Designing a nanobody against SCO1

How do you grip a surface that is partly greasy and partly charged? This site on SCO1, a protein from Burkholderiales, combines two helical stretches with a neighboring loop. Proline, alanine and aromatic side chains lie close to acidic ones, so a binder has to cover nonpolar surface without stranding polar groups that would otherwise bond to water.

Target sequence: MTSERAGRRRWLGRLLGTAAVAVGGVWLAGCGETKPAFNGIDLTGADYAQGFDLPDQFGQRRTLADFRGKVVVVFFGYTQCPDVCPTSLAELAEAKRLLGADGERLQGIFISVDPERDTPEIMRAYMASFDPTFLALRATPEELPALAKAFKVYYKKVPGSTPTSYTMDHSAGSYVYDTQGRLRLYHRYGSGAQALASDVKRLLDEAR

Starting nanobody: EVQLVESGGGLVQAGGSLRLSCVASGIGANLDFMAWYRQPPGNERDWVATIFRGLTRYADSVKGRFTVSRDNAKNTLYLQMNSLEPEDTATYYCWDIRKQIWGQGTLVTVSS

In silico complex, binder last:
């Protein structure tokens, strides 16, 4: 029994295998047991949705590197979306408000799945209607399929009663990147502003 | 086609109040997703407030002073403006976000 306990200590030491392993009490008080799971789905280490290189509504090309030091929330939508997109943007704006001063370290990003109708002028007014700091990115119609595949985002044009009244079915969740631009979380549509704000706060605190 | 007509602008003293109206008409008119914008003299249009299904947001410069509301029976969007400041002087527009239709605007002048 004592030899198995000695082996378990070496095994546990390997599990704790950080430079901070000298703090054997890490098991007991300070680390894993006091950190609740994130509200979003943990995507840390996933090999998709790794980044973008797209013009924003002001004509500036943007990558995740532009937002180092901020938590970035990315979702795909379109400006003529009747419900899901305005609900998601309203929740994102509320999450920013709930963060107080830390809200300056939250960057909202909207990527259009309808580049034909979502012009830079329309996207400027649309995003400002929720928060003037939010950015809208637009791929060309030719680029969009590859971008959506890289994010595992579904989208499909659904005909309306006229050629221009169509809607877009699309994936409705959000990708959350930490302050170093690493994919960390997926928040499902309707998870709520408080759940998002709490997760963003935790990601910001990791960088302190 | 949907049309938006703003009214209720005018000259008001600093510290005063004014209520703007935006009447929506035409087939498909509704007030589910609307915004107020303003254009100060010689400047770009600035966002003022948004309403979506009863959820409201306000620009920081007007928060606590301005209130957006609607009367669906009258197809009318309102902007109640209290504690007006000279910096609130602008042409005010309502905007149907989904249809991307602007009203003609109504001028508000706030004097010192």
């Amino acid at each position: 029994m004592t030899s198995e306990r000695a082996g378990r200590r070496r095994w546990l030491g390997r599990l704790l295998g950080t430079a901070a392993v000298a703090v054997g009490g890490v098991w007991l008080a300070g680390c894993g047991e006091t950190k609740p799971a994130f509200n979003g789905i943990d995507l840390t280490g996933a090999d998709y949705a790794q980044g973008f290189d797209l013009p924003d509504q002001f004509g500036q090309r943007r990558t995740l590197a532009d937002f180092r030091g901020k938590v970035v929330v990315v979702f795909f939508g379109y400006t003529q979306c009747p419900d899901v997109c305005p609900t998601s943007l309203a929740e994102l704006a509320e999450a920013k408000r709930l963060l107080g001063a830390d809200g300056e370290r939250l960057q909202g990003i909207f990527i259009s799945v309808d580049p034909e109708r979502d012009t830079p002028e329309i996207m400027r007014a649309y995003m400002a209607s929720f928060d003037p700091t939010f950015l809208a990115l637009r791929a060309t119609p030719e680029e969009l399929p590859a971008l959506a595949k890289a994010f595992k985002v579904y989208y499909k044009k659904v005909p309306g009663s006229t050629p221009t009244s169509y809607t877009m079915d699309h994936s409705a969740g959000s990708y959350v990147y930490d302050t170093q631009g690493r994919l960390r979380l997926y928040h499902r549509y309707g998870s709520g502003a408080q759940a998002l704000a709490s997760d963003v706060k935790r990601l910001l605190d990791e960088a302190r | 086609e949907v049309q938006l007509v703003e009214s209720g602008g005018g000259l008001v003293q600093a510290g005063g109040s004014l209520r703007l109206s935006c009447v929506a008409s035409g087939i498909g008119a509704n007030l589910d997703f609307m915004a107020w914008y303003r254009q100060p003299p010689g400047n770009e249009r600035d966002w003022v407030a948004t309403i979506f299904r009863g959820l409201t947001r306000y620009a920081d410069s007007v928060k606590g002073r301005f209130t957006v509301s609607r009367d669906n029976a009258k197809n009318t969007l309102y902007l109640q403006m209290n504690s007006l400041e000279p910096e609130d002087t602008a042409t005010y527009y309502c905007w149907d976000i989904r249809k991307q239709i602007w009203g003609q605007g109504t001028l508000v002048t706030v004097s010192s």

All structures and binding effects described here are computed predictions, with no measurement behind them. Residues are numbered sequentially along each chain, without an antibody numbering scheme. Each step mutates the running best, initially the starting nanobody, and is compared with it.

1. I97→Y, in CDR3, is predicted to weaken binding. The isoleucine rests against target Y126, whereas the tyrosine variant has no reliably modelled binding mode. A rigid ring may be too bulky for this spot beside the helix, so I97 stays.

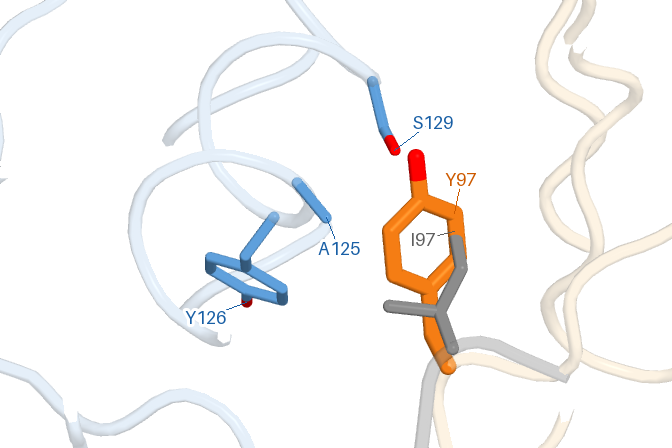
I97→Y overlaid on the earlier pose near target A125, Y126 and S129, with the old side chain gray, the new one orange and target residues blue. The close-ups each come from a single predicted structure, whose polar contacts are dashed; only those that persist from model to model count as bonds in the text.

2. With T50→H, L55→W and R57→Y together in CDR2, predicted binding is much weaker. T50 hydrogen-bonds to the backbone of target S129, L55 has no consistent partner, and R57 engages target A93, F130 and D131. The variant cannot be placed with confidence. Three larger or stiffer side chains may crowd the interface, but their effects cannot be separated, and all are dropped.

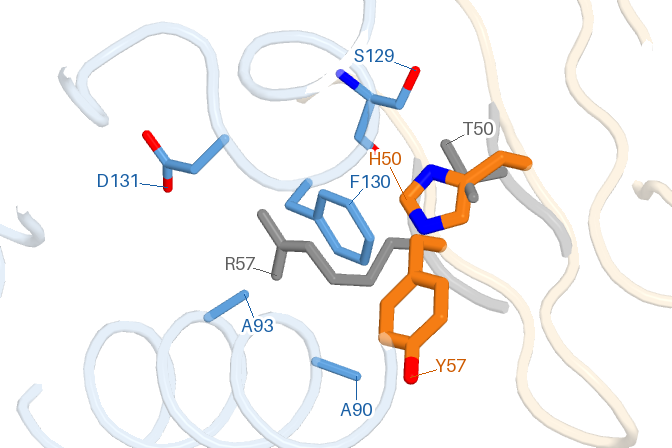
R57→Y and T50→H overlaid on the earlier pose, with target A93, S129, F130 and D131.

3. I97→F is expected to reduce affinity. Isoleucine's contact with target Y126 again gives way to an uncertain pose. Phenylalanine lacks tyrosine's hydroxyl, so the ring itself looks like the shared problem, and I97 is retained.

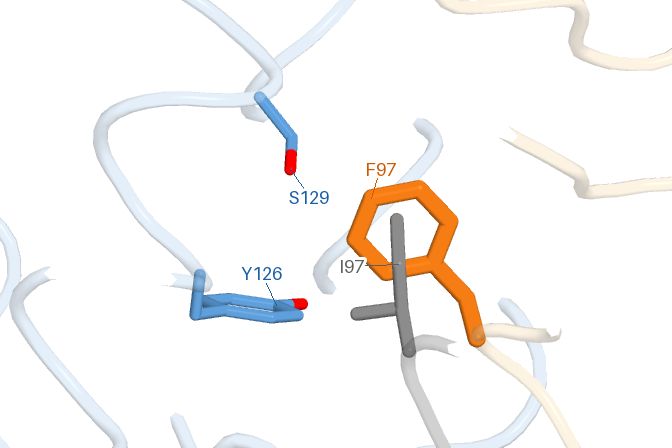
I97→F beside target Y126 and S129.

4. The T50→V variant is expected to be a weaker binder. Valine has nearly threonine's shape, but a methyl replaces the hydroxyl that can hydrogen-bond to the backbone of target S129. Although no dependable pose emerges, this close comparison suggests the hydroxyl matters. T50 remains.

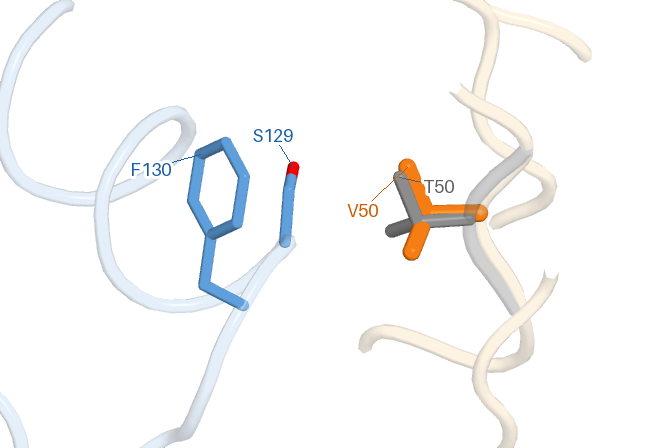
T50→V overlaid on the earlier pose next to target S129 and F130.

5. For R98→G in CDR3, predicted binding is weaker. Arginine lies against target P82 and hydrogen-bonds to its backbone, while glycine only grazes the loop from T79 to P82. Binder R57 also loses its salt bridge to target D131. The long side chain probably helps seat CDR3 on the loop, and it is kept.

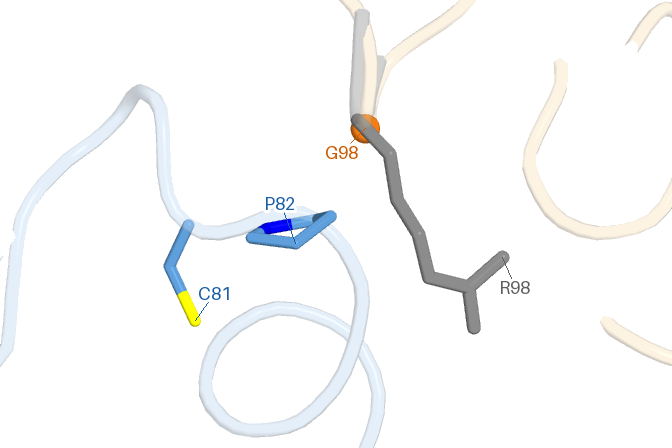
R98→G near target C81 and P82, with the old binder overlaid on the new pose.

6. F52→R in CDR2 is predicted to weaken binding. The phenyl ring covers target P86 and T87, and with arginine the pose becomes uncertain. Target D83 is nearby, but a flexible, charged group is presumably a poor substitute for a flat face against proline. The running best is unchanged.

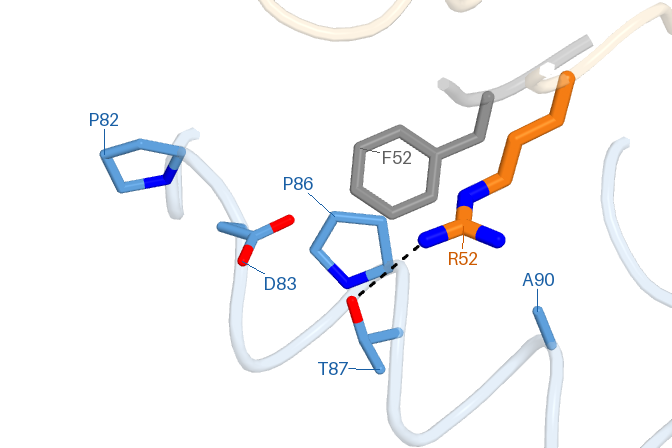
F52→R among target D83, P86 and T87.

7. Q100→F in CDR3 is expected to reduce affinity sharply. Glutamine hydrogen-bonds to target T79, which a phenylalanine side chain cannot do. Lost polarity or added bulk could be responsible, and there is no trustworthy pose to tell them apart. Q100 stays.

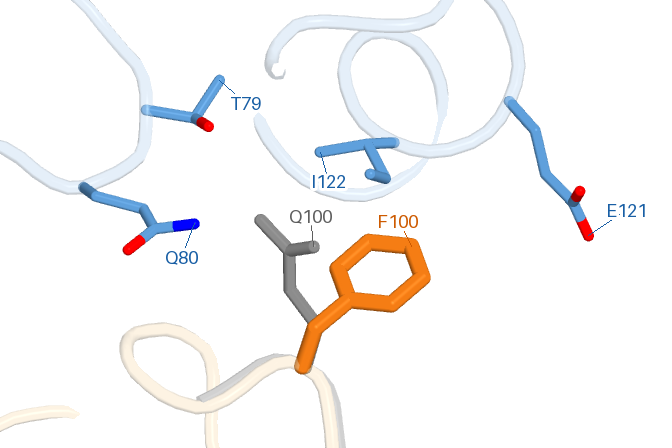
Q100→F overlaid on the earlier pose near target T79, Q80 and I122.

8. T50→I is expected to make a much weaker binder. Like valine, isoleucine has no hydroxyl to offer the backbone of target S129, and its complex is likewise unresolved. Its extra carbon may add crowding to the missing bond, so threonine is retained.

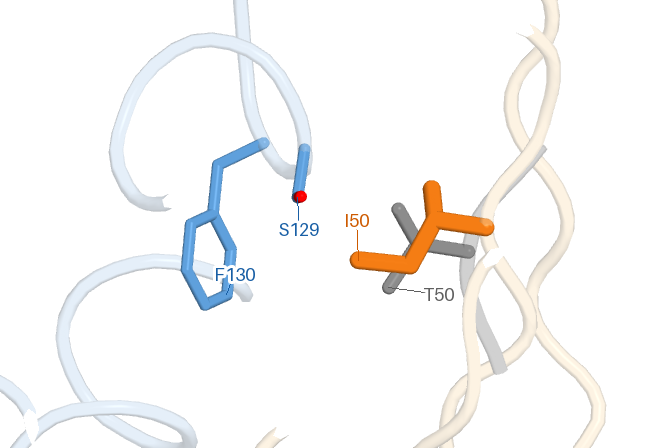
T50→I next to target S129 and F130.

9. R57→L in CDR2 is predicted to strengthen binding. Arginine touches target A93, hydrogen-bonds to the F130 backbone and pairs with D131. Leucine gives up both polar links and nestles against A93 and F130, which suggests that compact nonpolar packing is worth more here. Elsewhere, binder R98 gains a hydrogen bond to the target C81 backbone, while Q100 loses its bond to T79. This variant becomes the running best.

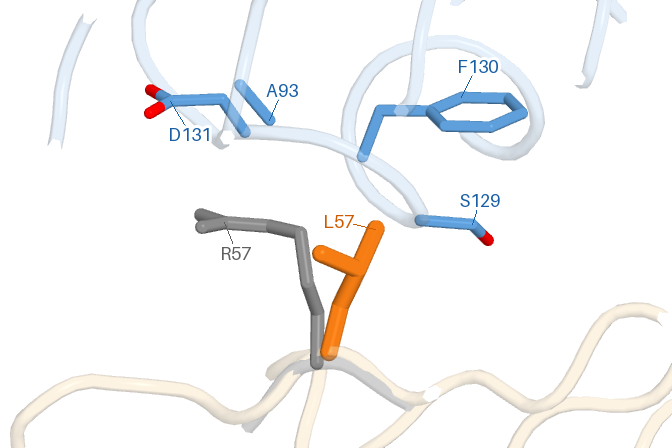
R57→L with target A93, F130 and D131.

10. After I97→L, predicted binding is about the same. The contact shifts from target Y126 to S129 and F130, and binder R98 loses its bond to the C81 backbone. Unlike the rings, another aliphatic side chain seems to fit, but it brings no advantage and is not adopted.

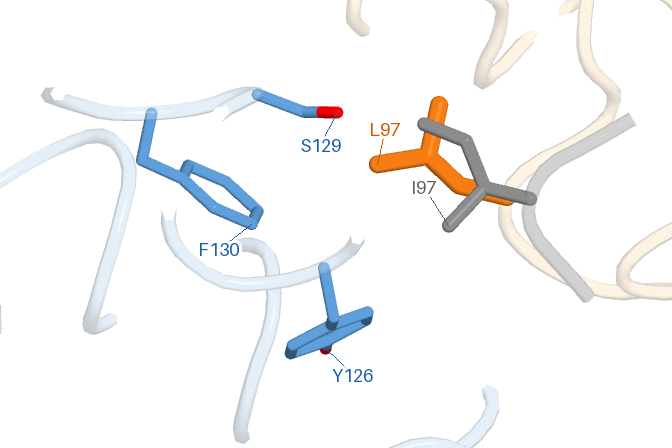
I97→L beside target Y126, S129 and F130.

11. L55→R in CDR2 is expected to enhance affinity. Leucine only brushes target A90, whereas arginine reaches E91, lying against it and forming a salt bridge. Binder F52 also picks up contact with target T87, and L57 with A90. Fuller engagement of this helix, through packing or charge, is a plausible explanation. R55 is carried forward.

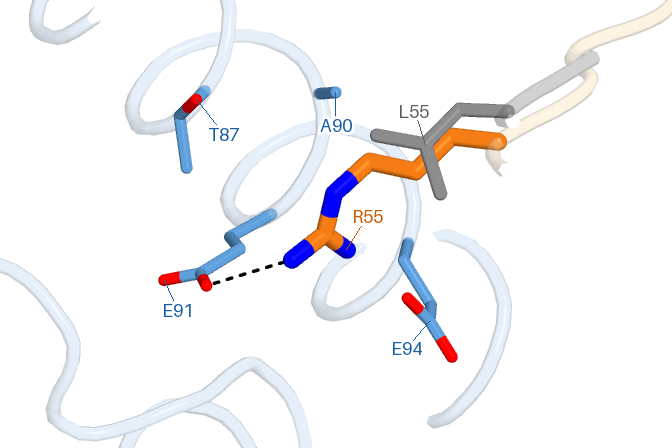
L55→R near target A90, E91 and E94.

12. With F52→M, predicted binding is far weaker. Methionine contacts target A90 and F130 in place of P86 and T87. Binder R53, I97 and R98 find new contacts, but F33 in CDR1 loses target Y126 and F130, and R53 no longer leans on D83. Hydrophobicity alone seems insufficient, and the ring may also organize its neighbors. F52 stays.

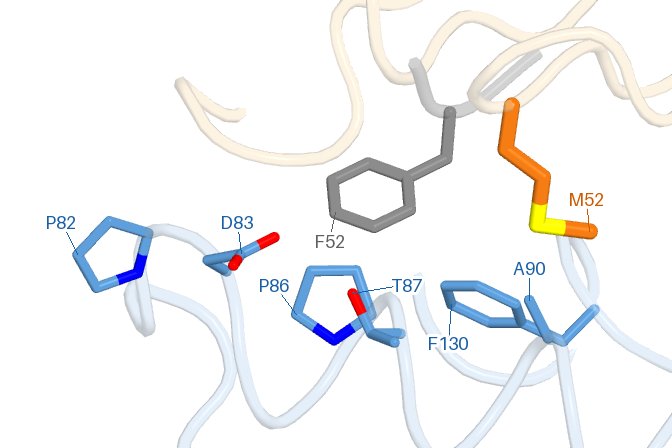
F52→M among target P86, T87, A90 and F130.

13. I97→M is predicted to leave binding essentially unchanged. Methionine keeps the contacts that isoleucine now makes with target Y126 and S129, and adds F130. Meanwhile, binder R55 loses packing against target E91, and L57 against A90. The gains and losses may cancel, and the running best keeps I97.

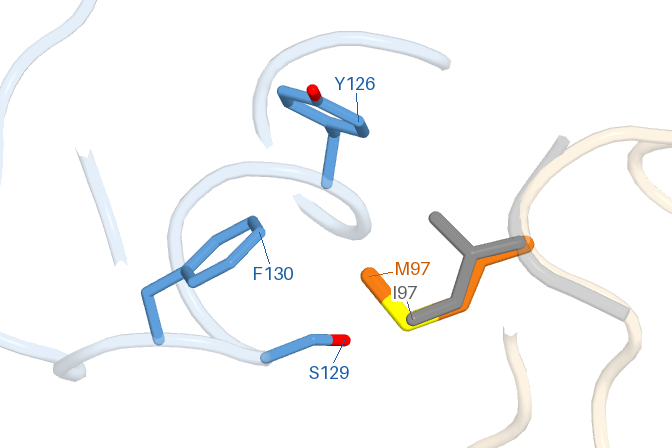
I97→M against target Y126, S129 and F130.

14. The R55→F variant is expected to bind about equally well. The salt bridge to target E91 disappears, but the ring spreads across T87, A90 and E91. Positive charge therefore appears optional here, provided the side chain engages the helix in another way. R55 is retained.

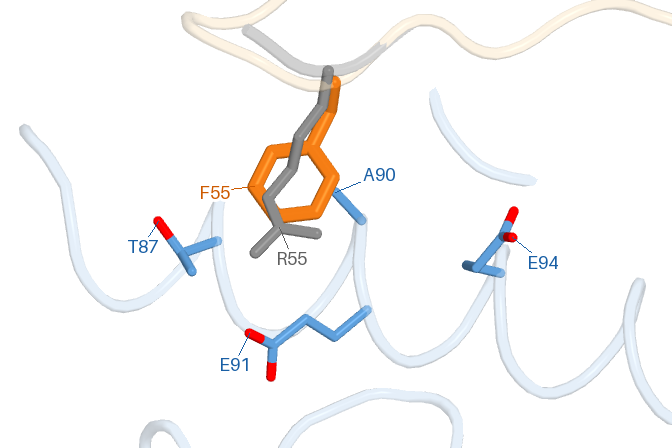
R55→F alongside target T87, A90 and E91.

15. W95→Y in CDR3 is predicted to strengthen binding. Both rings sit against target A125, and the only other contact change is that binder R55 loses packing against target E91. These contacts do not explain the gain, though the smaller ring might fit more comfortably. Y95 joins the running best.

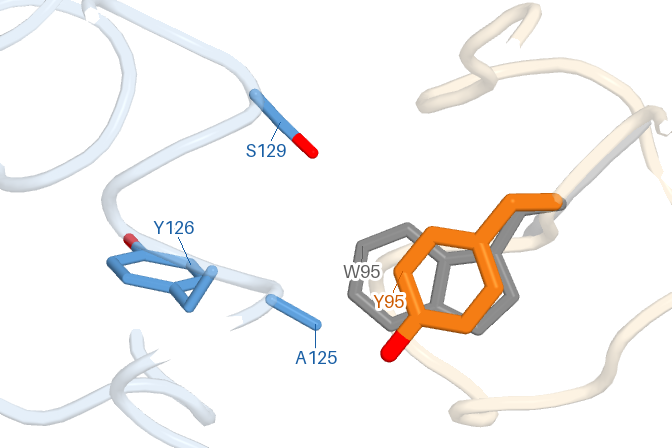
W95→Y near target A125, Y126 and S129.

16. F52→R, L57→E and R98→W together are expected to reduce affinity greatly. They replace the ring on target P86 and T87, the leucine on A90, A93 and F130, and the arginine bonded to the Q80–P82 backbone. No convincing pose results. F52→R is already unfavorable alone in step 6, and glutamate seems ill suited to a nonpolar patch, but the blame cannot be divided. None is kept.

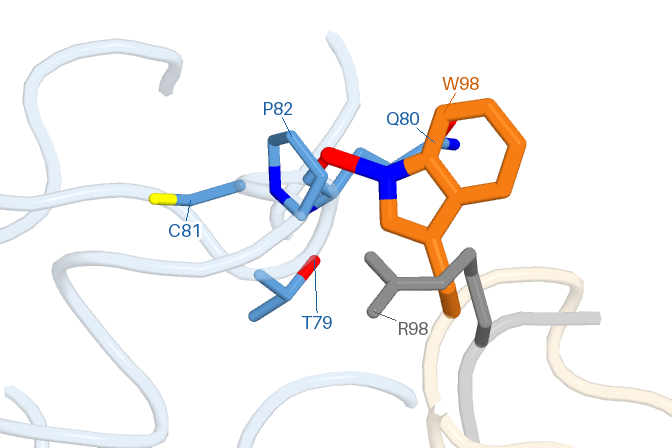
R98→W beside target Q80, C81 and P82.

17. R53→W in CDR2 is expected to give a far weaker binder. Tryptophan still touches target D83 but cannot reproduce arginine's salt bridge. Binder F33 also loses target Y126, L57 loses A93, and R55 loses a salt bridge to E94. The missing charge probably matters, and the bulky ring may disturb the wider fit. R53 stays.

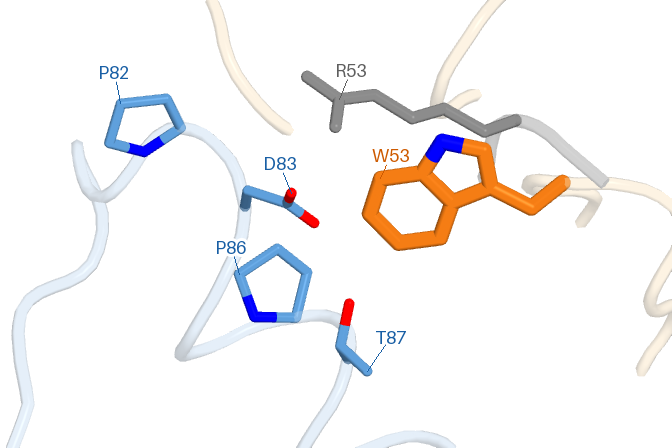
R53→W near target D83, P86 and T87.

18. With R53→K and G54→S in CDR2 plus I97→M in CDR3, predicted binding is stronger. Lysine preserves the salt bridge to target D83 with less packing, S54 has no lasting target contact, just like glycine, and methionine keeps Y126 and S129. Binder F52 gains contact with target D83, and Q100 hydrogen-bonds to T79 and Q80, while the R55–E94 and R98–C81 links disappear. I97→M alone is neutral on an earlier design in step 13, but no single mutation can be credited here. All three are kept.

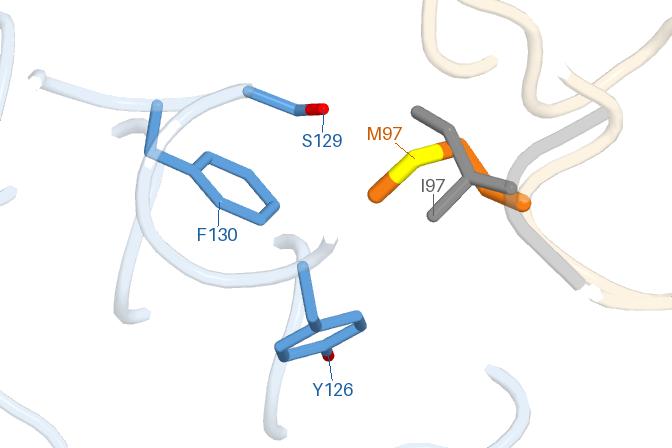
I97→M with target Y126, S129 and F130.

The best design overall comes from step 18. It carries R53→K, G54→S, L55→R, R57→L, W95→Y and I97→M, has a confidently modelled interface, and is predicted to bind much more strongly than the starting nanobody.

Final nanobody: EVQLVESGGGLVQAGGSLRLSCVASGIGANLDFMAWYRQPPGNERDWVATIFKSRTLYADSVKGRFTVSRDNAKNTLYLQMNSLEPEDTATYYCYDMRKQIWGQGTLVTVSS

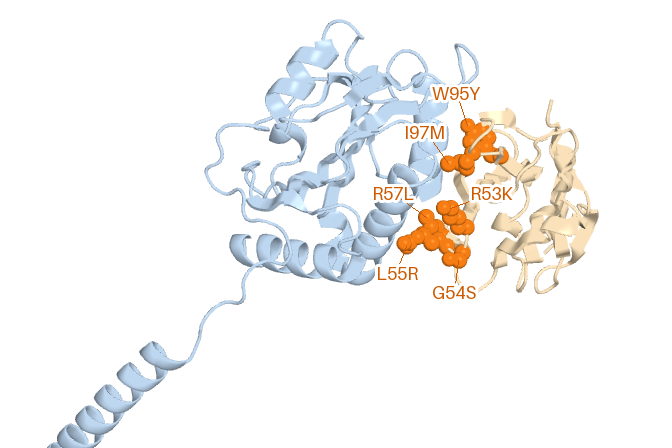
The final complex, with the target pale blue, the binder pale orange and side chains that differ from the start as orange spheres.

So what does this target want? Along its A125–F130 stretch, the predictions favor closely fitted packing with well-placed hydroxyls. That means threonine at binder position 50 for the S129 backbone, tyrosine over tryptophan at 95, and isoleucine, leucine or methionine at 97. Binder F33 and the framework residues Y37 and W47 also contact this stretch, although no step tests them.

On the target helix beginning around P86, the predictions favor phenylalanine at binder position 52, leucine at 57, and either arginine or phenylalanine at 55 to reach E91. The adjoining loop favors polar partners: a positive side chain at 53 for D83, arginine at 98 against P82, and glutamine at 100 for T79 and Q80.

The changes to avoid, on these predictions, are rings at binder positions 53, 97 and 100, nonpolar replacements for T50, swapping out the F52 ring, and cutting R98 back to glycine. Judge each charge by its surroundings, since the modelled interface appears to need its salt bridge to target D83 but can do without those to E91 and D131.